Interviewer: How does a nanobody grip a surface made largely of loops, where exposed backbone and charged side chains mingle with a few hydrophobic ones? That is the problem posed by this site on a DUF1330 domain-containing protein from Alphaproteobacteria.

The target sequence is MAKGYWIGRVDVSDPEGYKEYVAANAAVFRKYGARFLVRGGAFESPEGQSRSRNVVLEFADYATALACYHSPEYQAAKALRDGRSEADMLIIEGYDGPQPG

The starting nanobody is ELQLVESGGGLVQAGGSLTVSCAASGFNLKYQPVGWSRQAPGKERELVAMIISRRYIKYADTVEGRFTISRDNAKNTLYLQMNSLKPEDTAMYYCVARFGDYLDDDEDAHKYWGQGTQVTVSG

The two are predicted to dock like this:
Amino acid sequence: MAKGYWIGRVDVSDPEGYKEYVAANAAVFRKYGARFLVRGGAFESPEGQSRSRNVVLEFADYATALACYHSPEYQAAKALRDGRSEADMLIIEGYDGPQPG
Amino acid sequence: ELQLVESGGGLVQAGGSLTVSCAASGFNLKYQPVGWSRQAPGKERELVAMIISRRYIKYADTVEGRFTISRDNAKNTLYLQMNSLKPEDTAMYYCVARFGDYLDDDEDAHKYWGQGTQVTVSG
């Protein structure tokens, strides 16, 4: 079964205040079995527009990734980042097929 | 190798102006939170100005309106233009880049600092 993912690109205008959201989202991510594959790592963005912080979360499957985002617990945590960031967030099914080579 | 090299410090009269520069090599300043901190003798380092993203620049209250941070992406160089200088602005000025997660609670994690350039404002 293919994994599920969140891919988030975020500009954080209030890093100290944003930490409230980060603290709140930890329990939610644990409940839904989320695993950070990328968490604010160094990057280069040679094409297109970029934001300053990028995250990738992995979930057991796409349904779980969707359920986490739409959960009351996550939506409560998300409210804590209102006015403290701008984000482009997507939730996407992983690929289980053959790799090239 | 990652390097930040400050230059342009010196002695200036109160009310004068000075621009300090920070040349970066080994990484691209465009994509990192980058800025300036300063440390006066006997005091803790304080943030002066930070480009957090393309849209968000933060200044310390003590310098707002007098200092301007900017970045030349073609030269991979960060600038701090300091106007209306006061004796209280006397400090070693450090370029800083946040390479990695800037929300990490370890304040020193993934920060890169230059050697500093001295700015001395005489009254």

Designer: Everything said here about binding comes from predicted structures, with nothing measured. Numbering runs sequentially along each chain, without an antibody scheme. Each design is built on the best so far, the incumbent, and compared with it.

Interviewer: The first design is S53G+Y56S+K111A. What do those binder residues touch?

Designer: In CDR2, Ser53 grazes the target's Asp11 and Ser52, and Tyr56 rests against its Asp11 and Ser13. Lys111 in CDR3 has no lasting partner. The edits are predicted to destabilize the complex. No reliable binding arrangement emerges, and their effects cannot be separated.

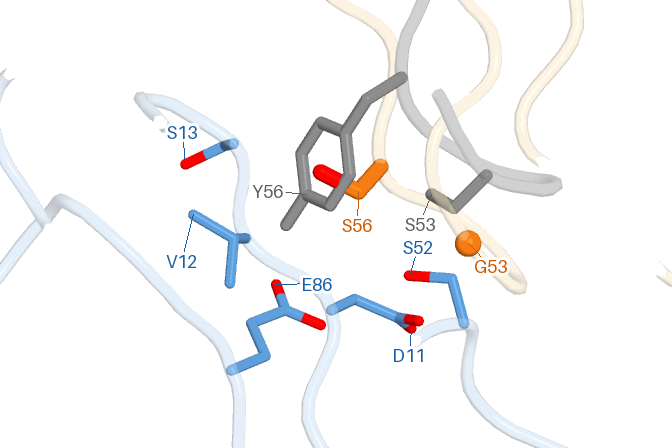
Y56S and S53G are shown with old side chains in gray, new in orange, and target Asp11, Val12, Ser13, Ser52 and Glu86 in blue. Only one of the repeated predictions is pictured each time, with dashes for its possible hydrogen bonds; only those that persist from model to model count as bonds in the text.

Interviewer: What about Y102W, in CDR3?

Designer: Tyr102 lies against target Val12, Ser52 and Arg53, hydrogen bonding to Ser52. Tryptophan is predicted to destabilize the complex, leaving the binder's placement uncertain. Its larger ring system may not fit there.

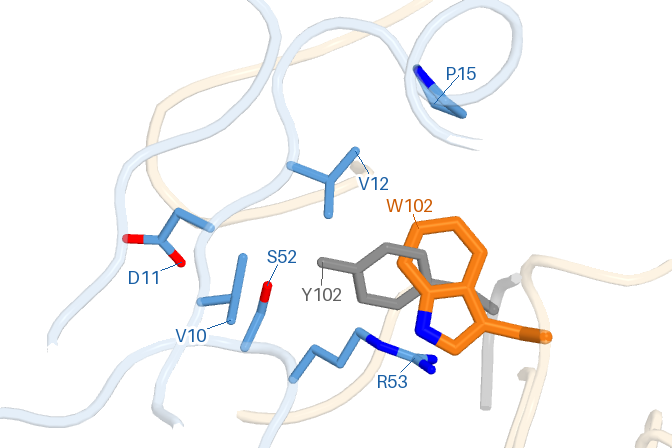
Y102W is shown among target Val12, Pro15, Ser52 and Arg53.

Interviewer: And D105S, further along that loop?

Designer: Asp105 forms a salt bridge with Lys19, on a target helix. The prediction is a destabilized complex, with no dependable pose. Serine lacks the negative charge, so losing that attraction is a plausible cause.

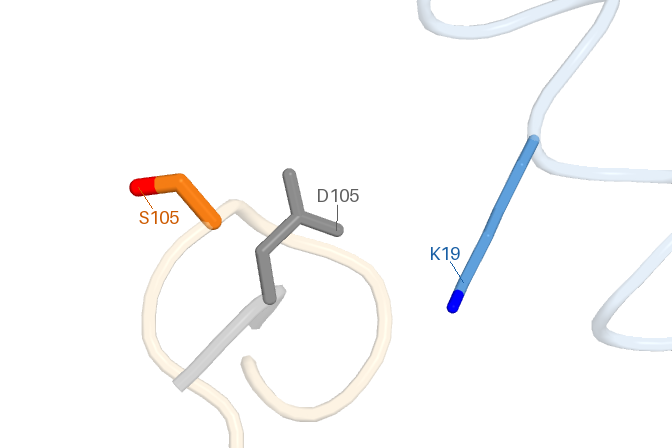
D105S appears beside target Lys19.

Interviewer: How does Y31F+R54Q+G100N fare?

Designer: Tyr31 in CDR1 covers target Phe43, Glu44 and Ser45, hydrogen bonding to the Ser45 backbone. Arg54 in CDR2 hydrogen bonds to target Gln49, and Gly100 in CDR3 skims target Gly40 through Ala42. Together the edits are predicted to destabilize the complex. With no trustworthy pose, the missing hydroxyl, lost charge and reduced flexibility all remain candidates.

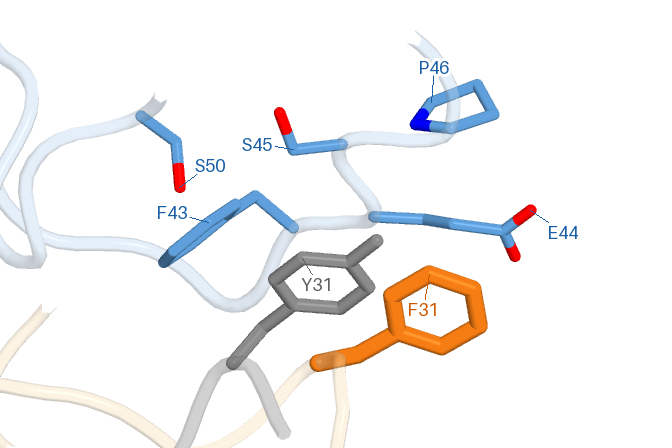
Y31F is shown with target Phe43, Glu44, Ser45, Pro46 and Ser50.

Interviewer: What does F99S+D101G+Y102R change in CDR3?

Designer: Phe99 sits on target Ala42. Asp101 meets target Arg39 and Gly40, pairs backbones with Gly40 and forms a salt bridge with target Arg53, which the binder's Tyr102 also touches. Replacing all three is predicted to destabilize the complex, and the docking is unresolved. Removing an acid and adding a base near target arginines may be unfavorable.

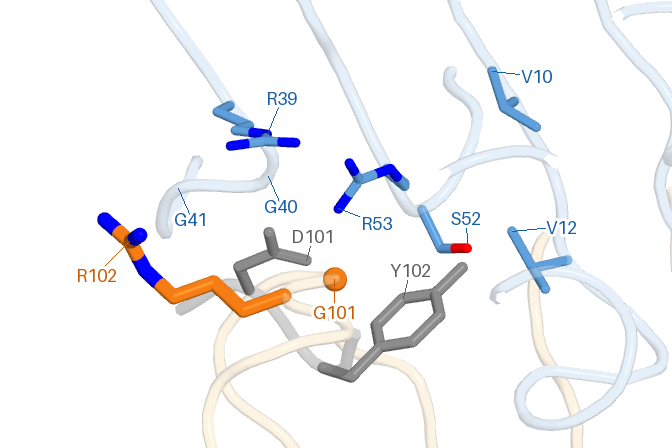
Y102R and D101G appear near target Val12, Arg39, Gly40, Ser52 and Arg53.

Interviewer: And S53P+D101L?

Designer: Binder Ser53 has only its glancing contacts, while Asp101 has that salt bridge and backbone bond. This pair is predicted to destabilize the complex, without a credible pose. Leucine cannot pair with a charge and proline restricts the backbone, so either could contribute.

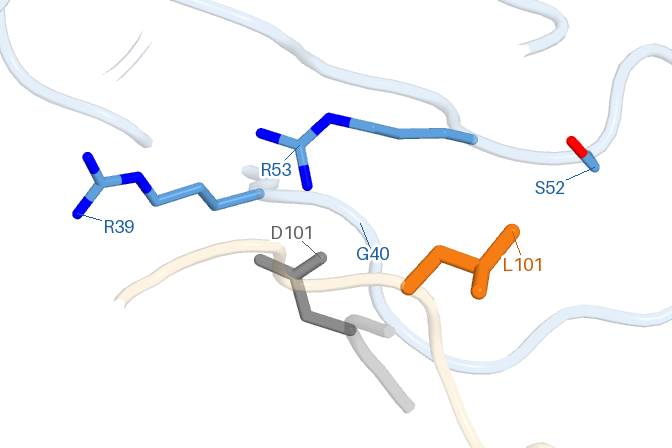
D101L is shown with target Arg39, Gly40, Ser52 and Arg53.

Interviewer: What happens with F99Y+D105T?

Designer: The old residues contact target Ala42 and Lys19, respectively. Destabilization is predicted, and the binder finds no convincing position. Losing the acid might suffice, as with D105S, so tyrosine's own effect is unknown.

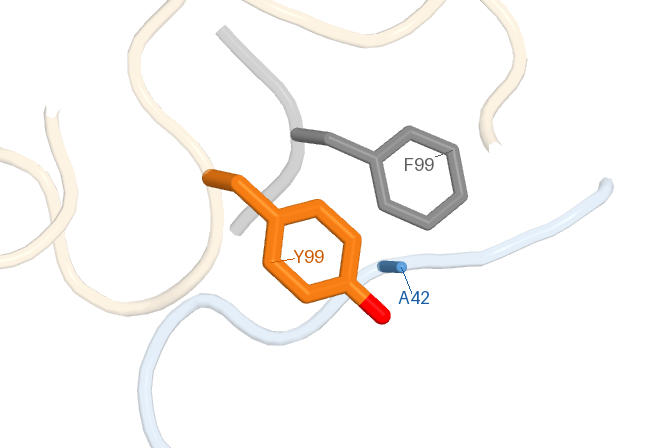
F99Y appears beside target Ala42.

Interviewer: What about F99L alone?

Designer: It replaces the ring resting on target Ala42, and is predicted to stabilize the complex, making this the incumbent. Leu99 only brushes Ala42, while binder Tyr31 loses its contact with target Glu44 and its bond to Ser45. These contacts do not explain the gain, though a smaller hydrophobic side chain might let CDR3 settle more comfortably.

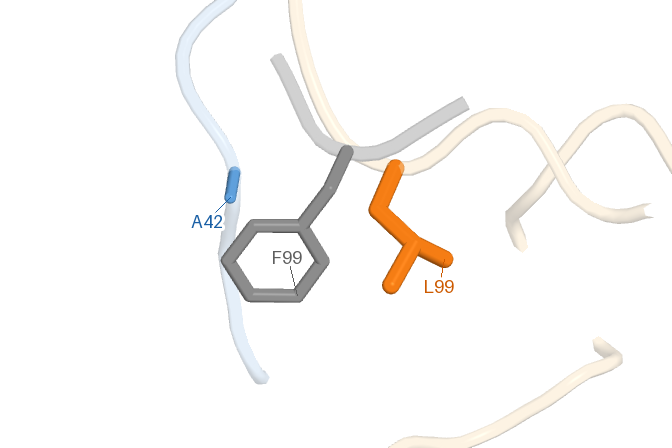
F99L is shown with target Ala42.

Interviewer: With Leu99 carried forward, what does Y102H+L103A do?

Designer: Tyr102 has its earlier contacts plus a hydrogen bond to the target's Val12 backbone. Leu103 nestles against target Pro15, Tyr18 and Arg53. The pair is predicted to destabilize the complex greatly, leaving no reliable pose. Shrinking both neighbors probably sacrifices hydrophobic contact, though neither edit is isolated.

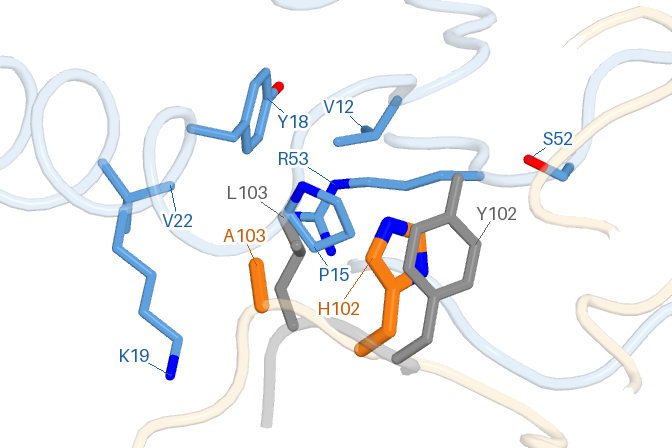
Y102H and L103A appear among target Val12, Pro15, Tyr18, Ser52 and Arg53.

Interviewer: And K111T?

Designer: Binder Lys111 makes no persistent contact with the target. Threonine is nevertheless predicted to destabilize the complex, and the placement becomes uncertain. The contacts offer no explanation; an effect on CDR3's shape is possible.

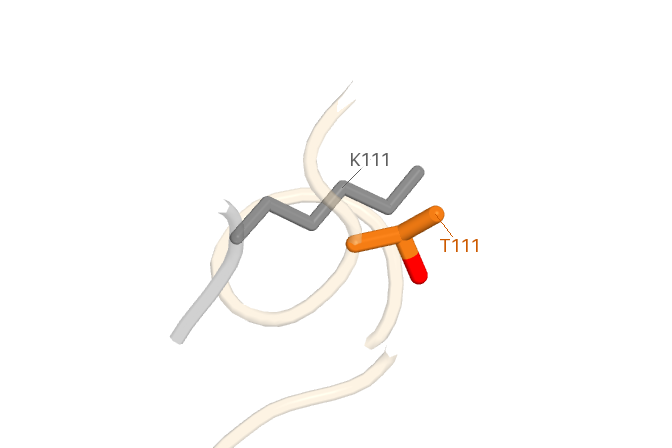
K111T is shown with no target residue close enough to draw.

Interviewer: How about K30T+Y102L?

Designer: Lys30 in CDR1 has no regular partner, whereas Tyr102 hydrogen bonds to target Val12 and Ser52. Predicted stability is essentially unchanged, so the incumbent stays. Leu102 lies against target Val12, Pro15 and Arg53 without either bond, suggesting that hydrophobic contact can substitute for them.

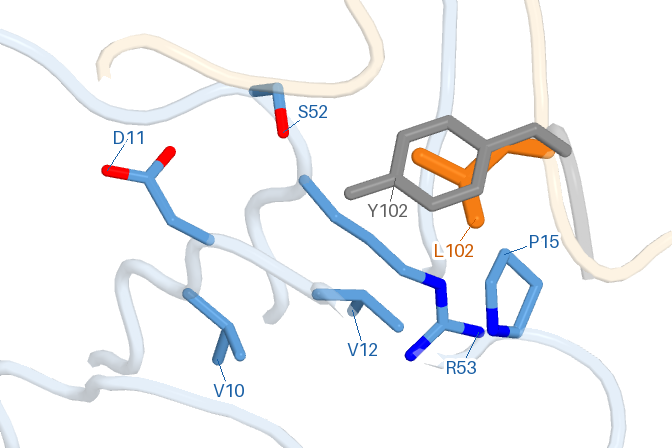
Y102L appears with target Val12, Pro15, Ser52 and Arg53.

Interviewer: What comes of P33I+S53G+R98K?

Designer: Pro33 in CDR1 and Arg98 in CDR3 lack steady contacts, and Ser53 now leans on target Asp11. The combination is predicted to stabilize the complex and becomes the incumbent. Ile33 just reaches target Ser52, and Gly53 grazes Asp11 and Ser52. Binder Arg54 gains a hydrogen bond from its backbone to target Asp11, another to the target's Ser50 backbone, and contact with Arg51. Glycine may give its neighbor freedom to engage, but the three edits share the credit.

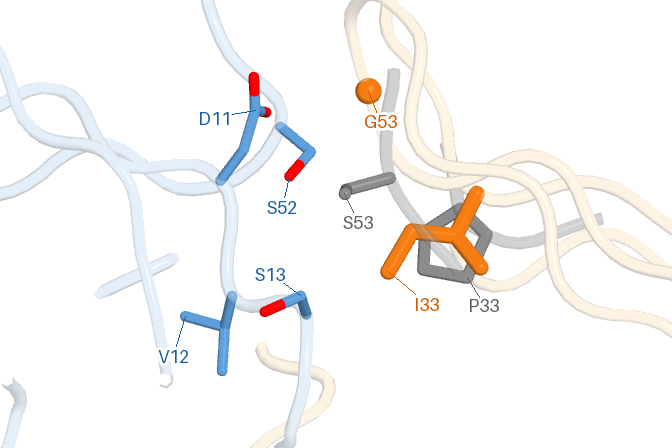
S53G and P33I are shown with target Asp11, Val12, Ser13 and Ser52.

Interviewer: On that background, what about N28T+L29F in CDR1?

Designer: Asn28 hydrogen bonds to target Glu44, while Leu29 has no consistent target contact. A large destabilization is predicted. Neither new residue engages the target. Binder Tyr31 loses its hold on target Gly48 and Gln49, and Gln32 loses its bond to the target's Phe43 backbone. CDR2 gains contacts with target Pro15 and Val12, apparently too little to offset a disturbed CDR1.

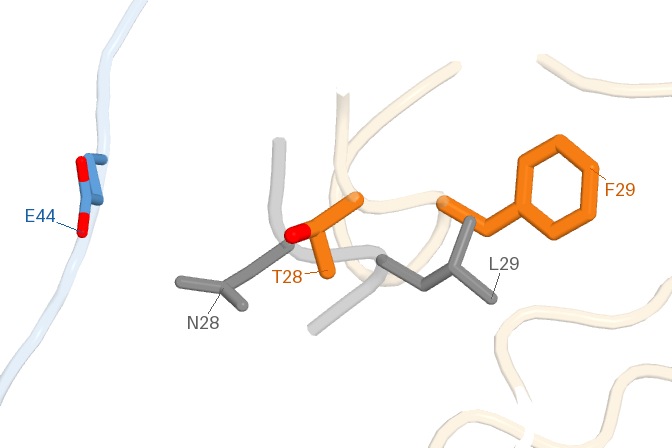
N28T and L29F appear with target Glu44.

Interviewer: And G53N+Y102T+D105L?

Designer: Gly53 skims target Asp11 and Ser52, Tyr102 bonds to target Val12 and Ser52, and Asp105 pairs with target Lys19. This design is predicted to destabilize the complex. Asn53 hydrogen bonds to target Asp11, while Thr102 and Leu105 move to target Gly40 and Arg39. Binder Leu99 and Asp101 add contacts, but Arg54 loses its recent gains. That loss, the missing ring or the missing charge could each matter.

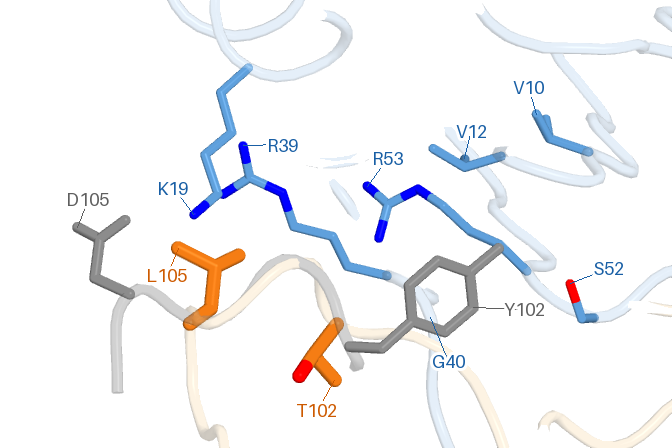
Y102T and D105L are shown among target Val12, Lys19, Arg39, Gly40, Ser52 and Arg53.

Interviewer: What does G53L+E107S do?

Designer: Gly53 sits lightly by target Asp11 and Ser52, and Glu107 in CDR3 has no fixed partner. The edits are predicted to destabilize the complex severely. Leu53 presses on target Val12 and Ser52, and the binder shifts. Its Asp104 gains a salt bridge to target Arg39, but its Tyr31 lets go of target Gly48, Gln49 and Ser50. Bulk at binder position 53 may force the move, although E107S could contribute.

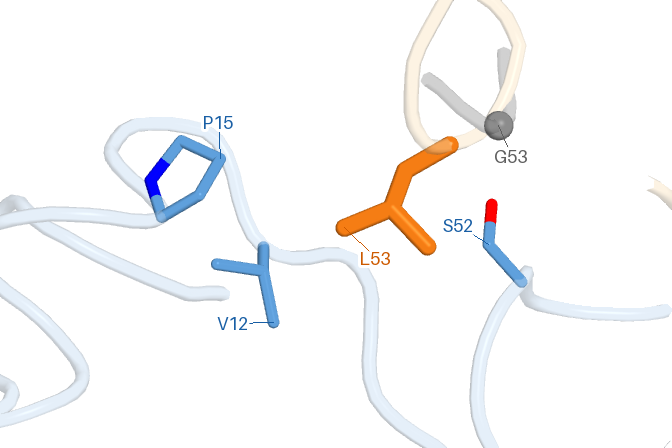
G53L is shown near target Val12, Pro15 and Ser52, with the old binder laid onto the new pose.

Interviewer: What about L29F by itself?

Designer: Leu29 has no sustained contact with the target. This single edit is predicted to destabilize the complex strongly. Phe29 finds no partner either, but binder Gln32 loses target Phe43, and Arg54 exchanges its backbone bond to target Asp11 for a salt bridge. New contacts by binder Tyr31 and Tyr56 do not compensate. Leu29 probably supports CDR1 from within, and its replacement could account for the N28T+L29F result.

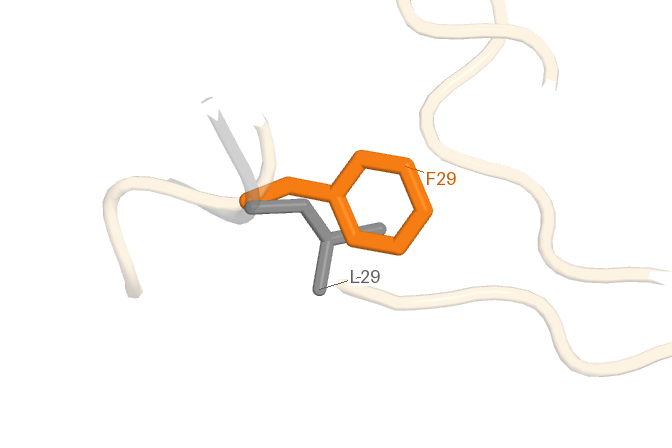
L29F appears with no target residue near enough to draw.

Interviewer: And N28T+A109R?

Designer: Asn28 bonds to target Glu44, and Ala109 in CDR3 has no stable contact. The pair is predicted to stabilize the complex, giving a new incumbent. Thr28 merely grazes Glu44, and Arg109 has no lasting partner. Elsewhere, binder Leu99 settles on target Ala42, and the Asp101 backbone gains hydrogen bonds to target Ser52 and Arg53. Asp101 gives up its salt bridge and its packing against target Gly40, and Tyr102 its bond to target Val12. The benefit may come from CDR3 rearranging, but cannot be assigned to either edit.

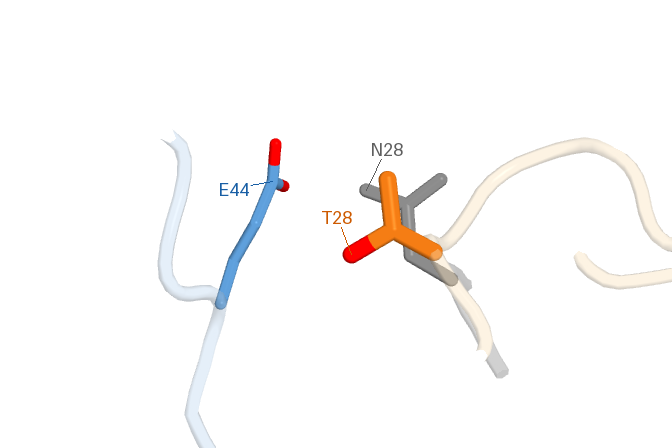
N28T is shown beside target Glu44.

Interviewer: From there, how does Y56L fare?

Designer: Tyr56 now rests on target Ser13. Leucine leaves predicted stability about level and is not kept. It contacts target Asp11, Ser13 and Glu86. Binder Lys58 gains a bond to the target's Ser13 backbone, while Tyr31 loses target Ser45. An aromatic ring seems unnecessary at position 56.

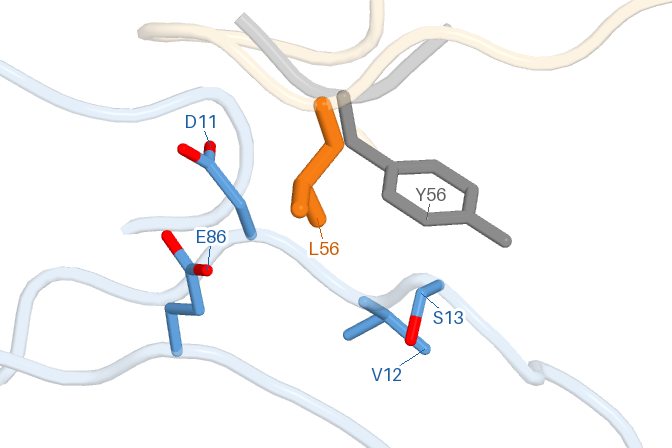
Y56L appears with target Asp11, Val12, Ser13 and Glu86.

Interviewer: What about Y31S+I33S+H110M?

Designer: Tyr31 spans target Phe43, Ser45, Gln49 and Ser50 and bonds to the Gly48 backbone. Ile33 touches target Ser52, and His110 in CDR3 touches target Ala42. The prediction is a sharply destabilized complex. Ser31 reaches only Phe43 and Ser50, bonding to the latter's backbone, while Ser33 and Met110 make faint contact. Binder Asp101 and Tyr102 lose bonds to target Ser52 and Ala42. Despite new contacts from binder Thr28 and Lys30, reduced packing probably costs too much.

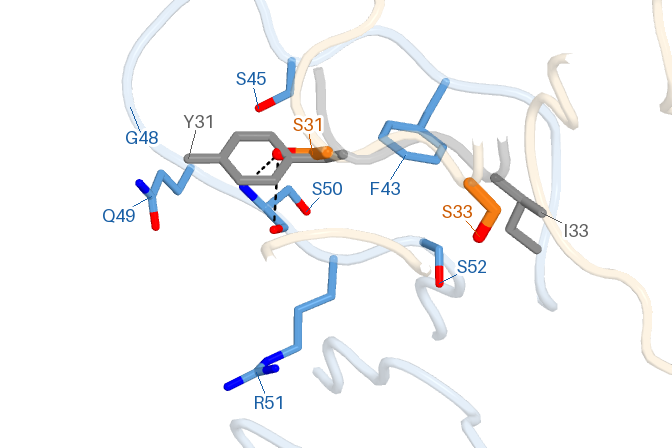
Y31S and I33S are shown among target Phe43, Ser45, Gly48, Gln49, Ser50 and Ser52.

Interviewer: Which design is best overall?

Designer: The one carrying N28T+P33I+S53G+R98K+F99L+A109R. These edits are predicted to stabilize the complex greatly relative to the start, with moderate confidence in the modelled interface.

Its sequence is ELQLVESGGGLVQAGGSLTVSCAASGFTLKYQIVGWSRQAPGKERELVAMIIGRRYIKYADTVEGRFTISRDNAKNTLYLQMNSLKPEDTAMYYCVAKLGDYLDDDEDRHKYWGQGTQVTVSG

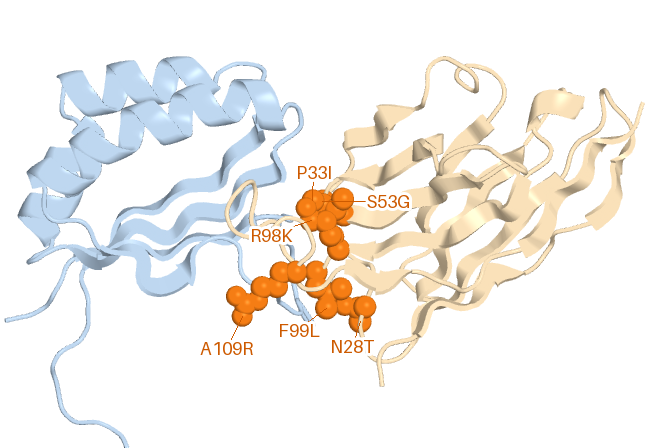
The whole final complex shows the target in pale blue, the binder in pale orange, and side chains that differ from the start as orange spheres.

Interviewer: So what does this target want from a binder?

Designer: The predictions favor hydrogen bonds to its exposed loop backbone, supported by well-fitted packing. In CDR1, that means tyrosine at 31 reaching target Gly48, glutamine at 32 holding target Phe43, and isoleucine at 33 against target Ser52. In CDR2, they favor glycine at 53 beside Arg54, which bonds to target Asp11 and Ser50 and pairs with Asp88, despite the like charge of target Arg51 nearby. Position 56 accepts tyrosine or leucine.

In CDR3, they favor leucine at 99 on target Ala42, an Asp101 backbone bonded to target Gly40, Ser52 and Arg53, and leucine at 103 against target Val12, Tyr18 and Arg53. Tyr102 ends up on target Gly40 and Gly41, bonded to Ala42; on earlier backgrounds, leucine appears tolerated there and tryptophan does not.

They disfavor phenylalanine at binder position 29 and, less certainly because the edits come in groups, bulk at 53 or shrinking 31 and 33 or 102 and 103. They also favor keeping binder Asp105 and Lys111, although neither has a steady target contact in the final model.